Interviewer: A phenylalanine near the start of the target's chain lies against two helices of our 73-residue minibinder. The target is a SpoVT-AbrB domain-containing protein from Vulcanisaeta, possibly just one domain of it.

The target sequence is MTFTEEIKVGRKGLPVNELPYTIKVYINNQVLVPANLVRSLGLDKVKYVSVIMEYNGYKIEVDNVKLLRTRHTASRQFTIPKEIREKYGIRPFDNVTIHMIIPRQAPPPLKN

The binder starts as QLTFESFDEVFRYLRRTTGGENVERIFRKAEEFAGDADRETKRIIAKQFIRLLLSVDPRLAAAFARLAERKLQ

Modelled complex:
């Protein structure tokens, strides 16, 4: 889809206009990325992402997490890191707002 | 009609728009995460930025879309 076509689809209220979106965190601290958004943004082959999200008025930068596949749909999901959850008090079933999902090439090296 | 020759012009215009500073801040963080990204990653980011711009100024979103089409082929 061309960038100009993105404008037309967005103005019609079609699924491609799903940013930002607000969603409940799953019981396992994962956040869904809907299949329509995965397809419309071209994330089908992306393995790692950074996410800019919002929670309780805080703008939160989630750096370089694995974009997990689901078995039954084209959707993806990512786990909110424990450090982030503890810092901001994010719990399952809380609402988070996703602003941007940025592809990353590889995870940073692990450190002790 | 709005027409830009560079992405810098887009950001100068955005800063004068209500809500524009927040949208620019989000985009700049996205650029930091992306680093020296390939063309496909830049296109993915541009698609998302268009959606953010639609919430602020649809004319600006359209002008950015035309610029991105020229620059990110």
């Amino acid at each position: 889809m061309t960038f100009t076509e993105e404008i037309k689809v967005g103005r019609k209220g079609l699924p491609v206009n799903e940013l930002p979106y607000t969603i409940k965190v799953y019981i396992n601290n994962q956040v869904l990325v809907p299949a329509n958004l995965v397809r419309s943004l071209g994330l089908d082959k992306v393995k790692y992402v950074s996410v800019i999200m919002e929670y309780n008025g805080y703008k939160i930068e989630v750096d370089n997490v694995k974009l997990l596949r689901t078995r039954h749909t084209a959707s993806r999901q990512f786990t909110i890191p424990k450090e982030i959850r503890e810092k901001y008090g994010i719990r399952p079933f809380d609402n988070v707002t996703i602003h941007m999902i940025i592809p990353r090439q590889a995870p940073p090296p692990l450190k002790n | 009609q709005l027409t830009f020759e560079s992405f810098d012009e887009v950001f100068r215009y955005l800063r004068r728009t209500t809500g524009g500073e927040n949208v620019e801040r989000i985009f700049r963080k996205a650029e930091e995460f992306a680093g020296d990204a390939d063309r496909e990653t830049k296109r993915i980011i541009a698609k998302q930025f268009i959606r953010l711009l639609l919430s602020v100024d649809p004319r600006l979103a359209a002008a950015f879309a035309r610029l991105a089409e020229r620059k990110l082929q």

Designer: That is the target's F3, which meets the binder's helices 3 and 4, while helix 2 lies across the target's strands. Every structure and binding outcome we discuss is a computer prediction, with nothing measured.

Interviewer: Each round is compared with the working design, the best so far. Does I45H/A46E bind the target more tightly?

Designer: No, predicted binding is far weaker, with no reliable placement of the binder. In helix 3, I45 rests against the target's I102 and A46 against its F3. Polar replacements probably suit these greasy contacts poorly, though either swap could be responsible.

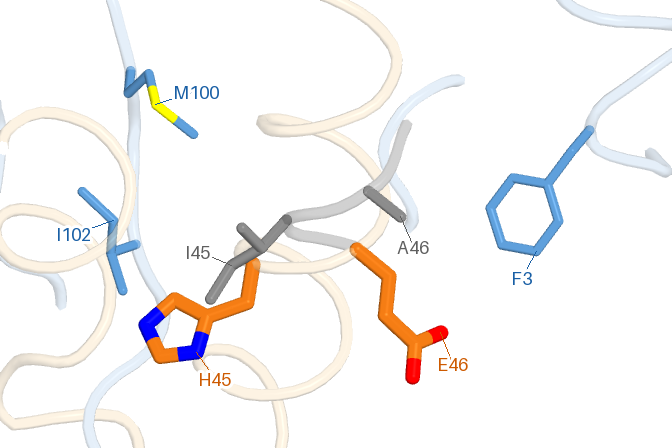
I45H/A46E overlaid on the earlier pose by target F3, M100 and I102, with old side chains gray, new ones orange and target residues blue. In every panel, a dashed line is a polar contact in that particular model; the discussion ignores those that don't recur across predictions.

Interviewer: How does F33D/T41M fare?

Designer: Far worse in the prediction, again without a dependable pose. F33 in helix 2 covers the target's S50, I52, E61, D63 and I102, and T41 in helix 3 meets its P103. Aspartate would put negative charge beside two acids, a plausible cause, but the methionine may contribute.

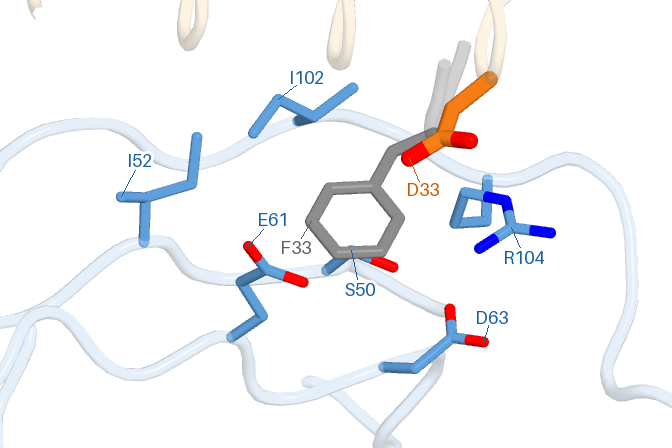
F33D overlaid on the earlier pose by target S50, I52, E61, D63, I102 and R104.

Interviewer: Is binding preserved in K29H/A65Q?

Designer: No, it's predicted to fall sharply, and the pose is uncertain. K29 in helix 2 forms a salt bridge with the target's E61, which a shorter, mostly neutral histidine is unlikely to keep. Glutamine may also crowd the spot where A65, in helix 4, meets the target's F3 and I7.

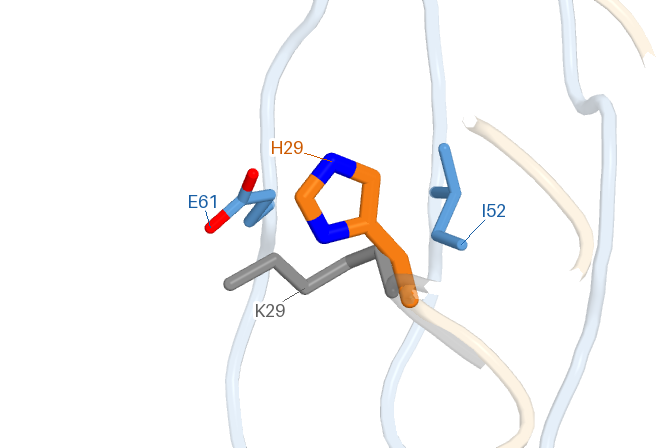
K29H overlaid on the earlier pose by target I52 and E61.

Interviewer: Does F33L/L54E strengthen binding?

Designer: Yes, predicted binding is much stronger, and this becomes the working design. L33 keeps the target's S50, I52 and E61 and a backbone hydrogen bond to its R104, but gives up D63 and I102. Position 54 in helix 3 loses the target's I7, as does the binder's A65. These losses don't explain the gain, and neither swap can claim it alone.

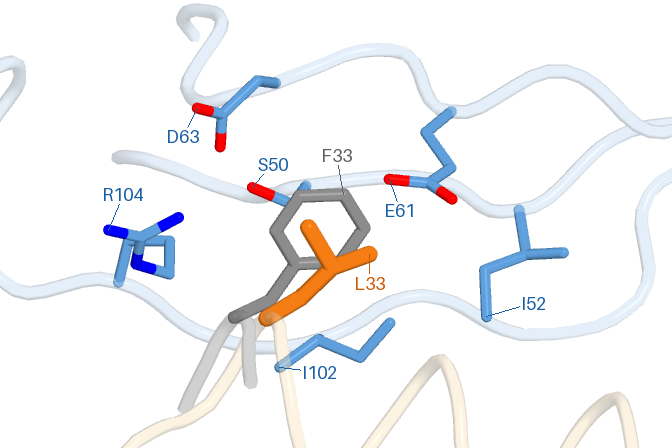
F33L with target S50, I52, E61, D63, I102 and R104.

Interviewer: Would you expect K29R to help the binder engage?

Designer: Yes, it should help, so it carries forward. Both side chains form a salt bridge with the target's E61. Arginine's broad charged group may pair better with the carboxylate, although the contact partner is unchanged.

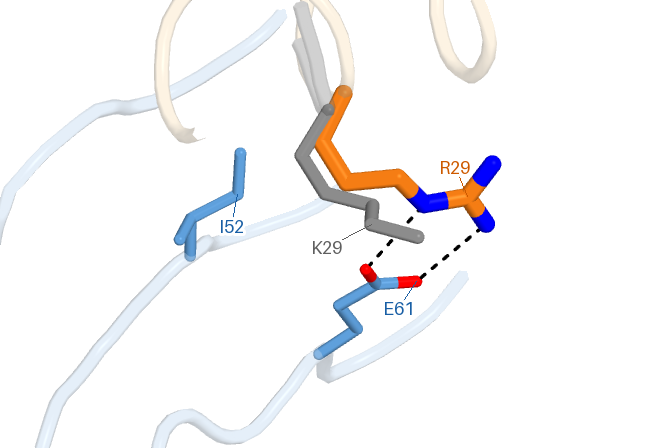
K29R with target I52 and E61.

Interviewer: Does K47E/E54D bind more tightly?

Designer: No, it's modelled as far weaker. K47 in helix 3 leans on the target's L41, whereas glutamate only grazes S40 and L41. Neither acid at binder position 54 makes a lasting contact. I suspect the charge reversal, since the target's E6 is nearby, but it isn't isolated.

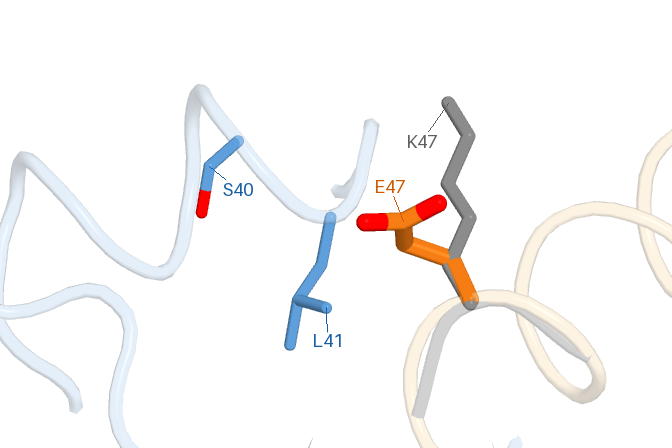
K47E with target S40 and L41.

Interviewer: How does I26M compare?

Designer: About equally in the prediction, so I26 stays. From helix 2, both residues touch the target's I52, H99 and M100, suggesting that either hydrophobic shape serves.

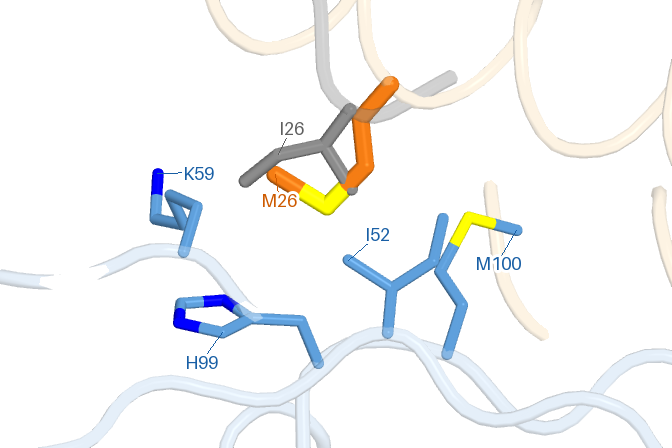
I26M with target I52, K59, H99 and M100.

Interviewer: Is binding preserved with I45F/R51I?

Designer: No, the computed drop is large. F45 makes firmer contact with the target's M100. In the same helix, I51 keeps the target's L19 and L41 and adds I7 and E18, but loses arginine's hydrogen bond to S40. That loss or the ring's bulk might outweigh the added contact.

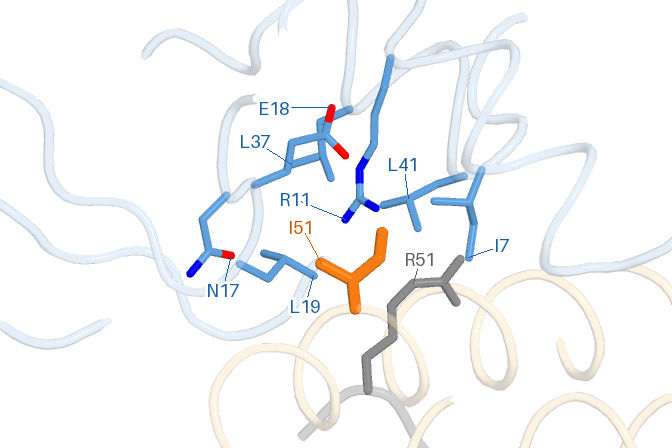
R51I with target I7, R11, N17, E18, L19, L37 and L41.

Interviewer: Does I26E strengthen binding?

Designer: No, predicted binding gets weaker. Glutamate gains a hydrogen bond to the target's H99 and keeps M100, but loses I52. Since methionine is tolerated here, this patch seems to prefer hydrophobic cover to a charge.

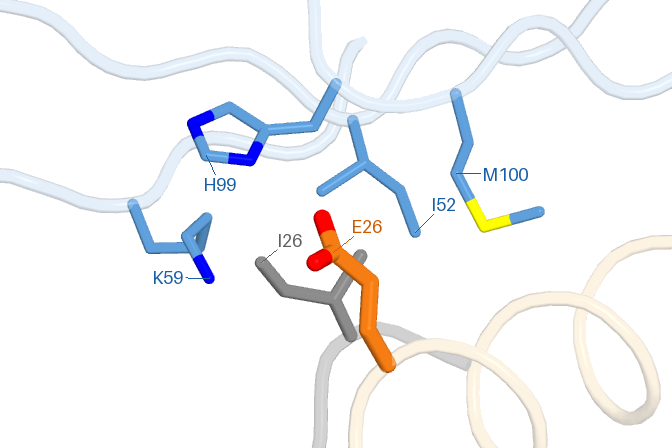
I26E with target I52, K59, H99 and M100.

Interviewer: Would you expect R25K/L52Q to help?

Designer: No, predicted engagement seems unaffected, and neither swap is kept. R25 in helix 2 only brushes the target's K59, and lysine has no regular partner. In helix 3, Q52 trades leucine's contacts with the target's L19, P20 and M100 for a hydrogen bond to the H99 backbone, which may compensate.

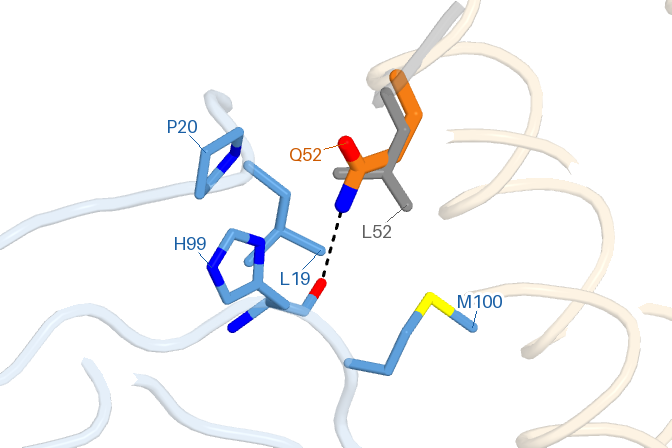
L52Q with target L19, P20, H99 and M100.

Interviewer: Does R51V/L52I bind more tightly?

Designer: No, modelled binding is essentially unchanged, so the working design stands. V51 gives up the target's S40 and L41 while gaining I7 and E18, and the new isoleucine keeps L19 and M100. Salt bridges appear from binder R43 to target E6 and from binder E54 to target R11, perhaps offsetting the losses. So R51 appears replaceable in some settings.

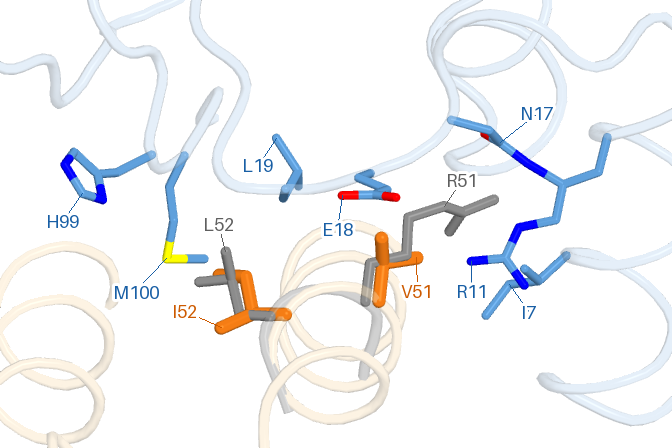
R51V/L52I with target I7, R11, N17, E18, L19, H99 and M100, the old binder overlaid on the new pose.

Interviewer: How does R29K/L33V fare?

Designer: Worse, by the prediction. K29 touches the target's I52 but loses the E61 salt bridge. V33 gains the target's I102 while losing I52 and the hydrogen bond to R104. This fits the earlier preference for arginine, though valine may share the blame.

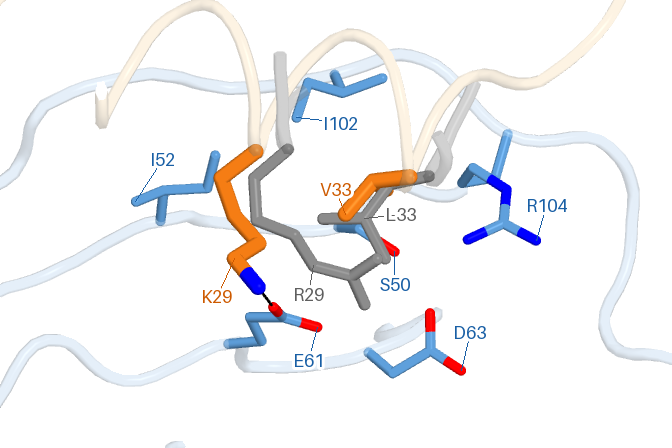
R29K/L33V with target S50, I52, E61, D63, I102 and R104.

Interviewer: Is binding preserved in I44R?

Designer: No, it's predicted to be greatly reduced. I44 in helix 3 sits against the target's P103. Arginine instead reaches L41 and the S40 backbone, and the binder shifts, pulling its I26 and A30 off the target's M100. The new hydrogen bond apparently cannot repay that disruption.

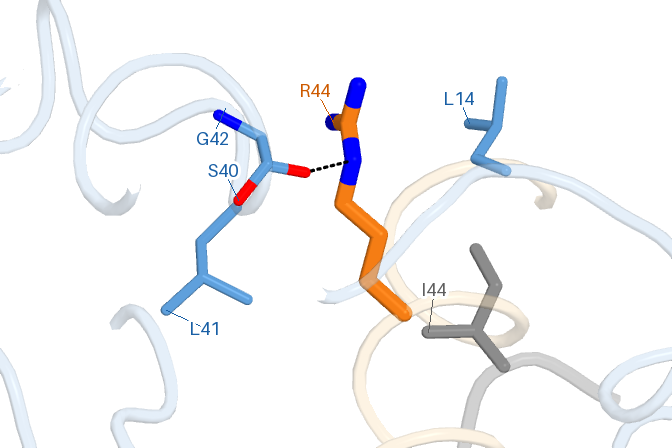
I44R with target L14, S40, L41 and G42, the old binder overlaid on the new pose.

Interviewer: Does I26N/F27E strengthen binding?

Designer: No, computed binding gets much weaker. N26 loses the target's I52 and H99 and only skims M100, while E27 loses phenylalanine's faint M100 contact. The binder moves, and its R28 replaces R29 as partner to the target's E61. Making this face of helix 2 polar probably unseats it.

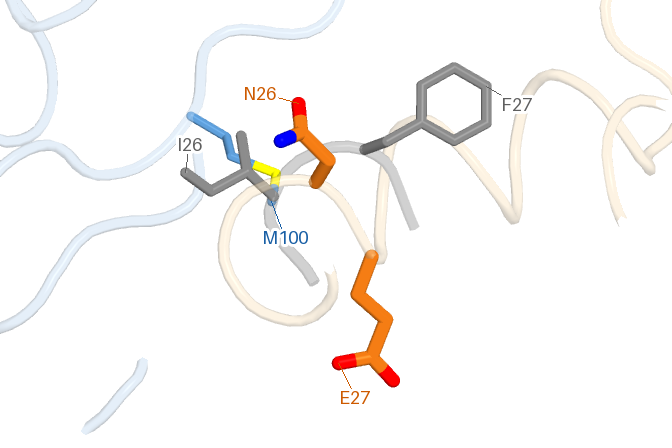
I26N/F27E with target M100, the old binder overlaid on the new pose.

Interviewer: Would you expect R51A/L52R to help?

Designer: No, it should hinder engagement severely. A51 has no stable target contact, R52 retains only the target's P20, and the binder's Q48 loses its packing against I101. Both positions accept other changes, but here neither covers the target's L19, which may be the difference.

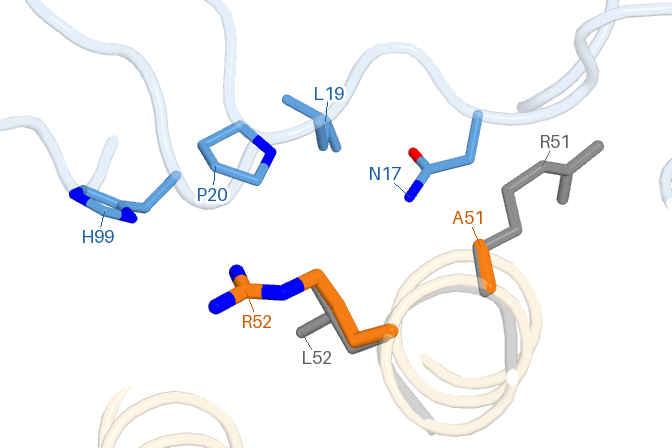
R51A/L52R with target N17, L19, P20 and H99, the old binder overlaid on the new pose.

Interviewer: Does I44L bind more tightly?

Designer: No, predicted binding is far weaker, with no trustworthy pose. Leucine is just as greasy but branches farther from the backbone. Taken with the arginine result, this suggests that isoleucine's shape matters beside the target's P103.

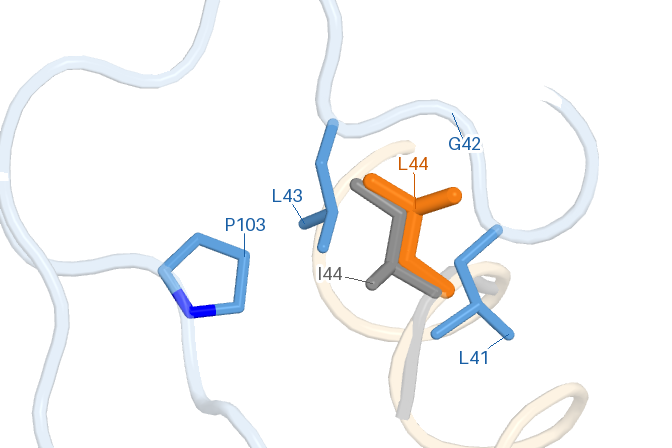
I44L overlaid on the earlier pose by target L41, G42, L43 and P103.

Interviewer: How does L33Y compare?

Designer: About equally in the model, so leucine stays. Tyrosine loses the target's I52, spreads over S50, D63, I102 and R104, and adds a hydrogen bond to E61. A ring fits here, but its wider reach brings no evident benefit.

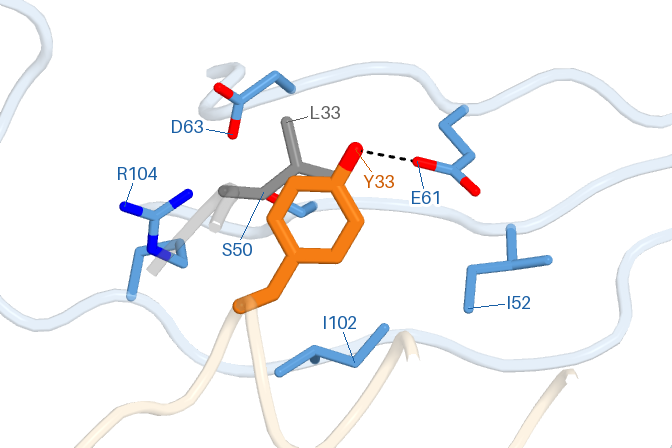
L33Y with target S50, I52, E61, D63, I102 and R104.

Interviewer: Is binding preserved in K47R/F49K?

Designer: Preserved and improved, according to the prediction, and both swaps are kept. R47 retains the target's L41, hydrogen-bonds to its backbone, reaches F3 and forms a salt bridge with E6. Position 49, also in helix 3, only grazes the target's M100 before and after. Arginine is the likelier contributor, though it never appears alone.

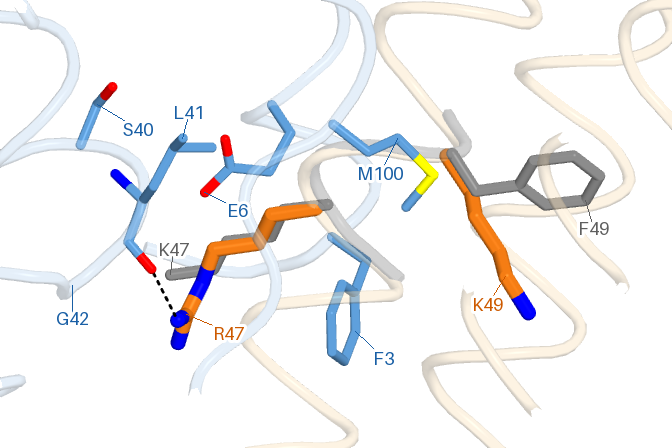
K47R/F49K with target F3, E6, S40, L41, G42 and M100, the old binder overlaid on the new pose.

Interviewer: Which design comes out best overall?

Designer: That one, carrying K29R/F33L/K47R/F49K/L54E. It has a confidently modelled interface and is predicted to bind far better than the start.

Its sequence is QLTFESFDEVFRYLRRTTGGENVERIFRRAEELAGDADRETKRIIARQKIRLLESVDPRLAAAFARLAERKLQ

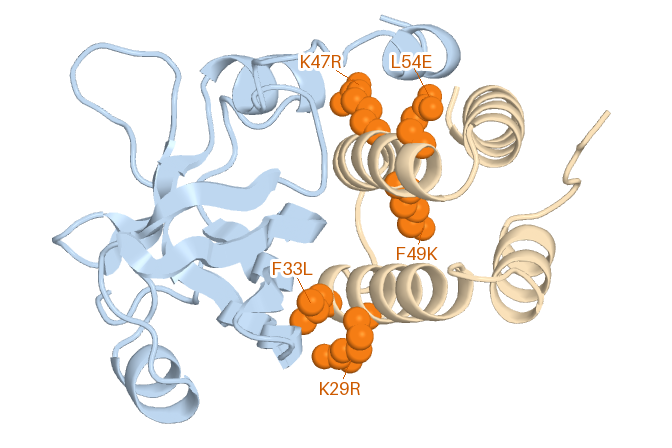
The whole final complex, with the target pale blue, the binder pale orange and side chains that differ from the start as orange spheres.

Interviewer: What does this target want from a binder?

Designer: The predictions favor hydrophobic cover with well-placed positive charges. Over the target's strands, that means isoleucine or methionine at binder position 26, leucine or tyrosine at 33, and arginine at 29 facing the target's E61. Beside the target's P103, they favor isoleucine specifically at 44.

Around the target's F3, the best design keeps alanines at 46, 65 and 68, with I50 and L72 alongside and R47 reaching the target's E6. Its I45 meets the target's I102, and Q48 bonds to the I101 backbone. Positions 51 and 52 allow more variety, seemingly provided one still covers the target's L19.

The predictions disfavor glutamate at 26 and leucine or arginine at 44. On the less certain evidence of paired swaps, they also argue against acids at 33, 46 or 47, histidine or phenylalanine at 45, and larger polar side chains crowding the target's F3.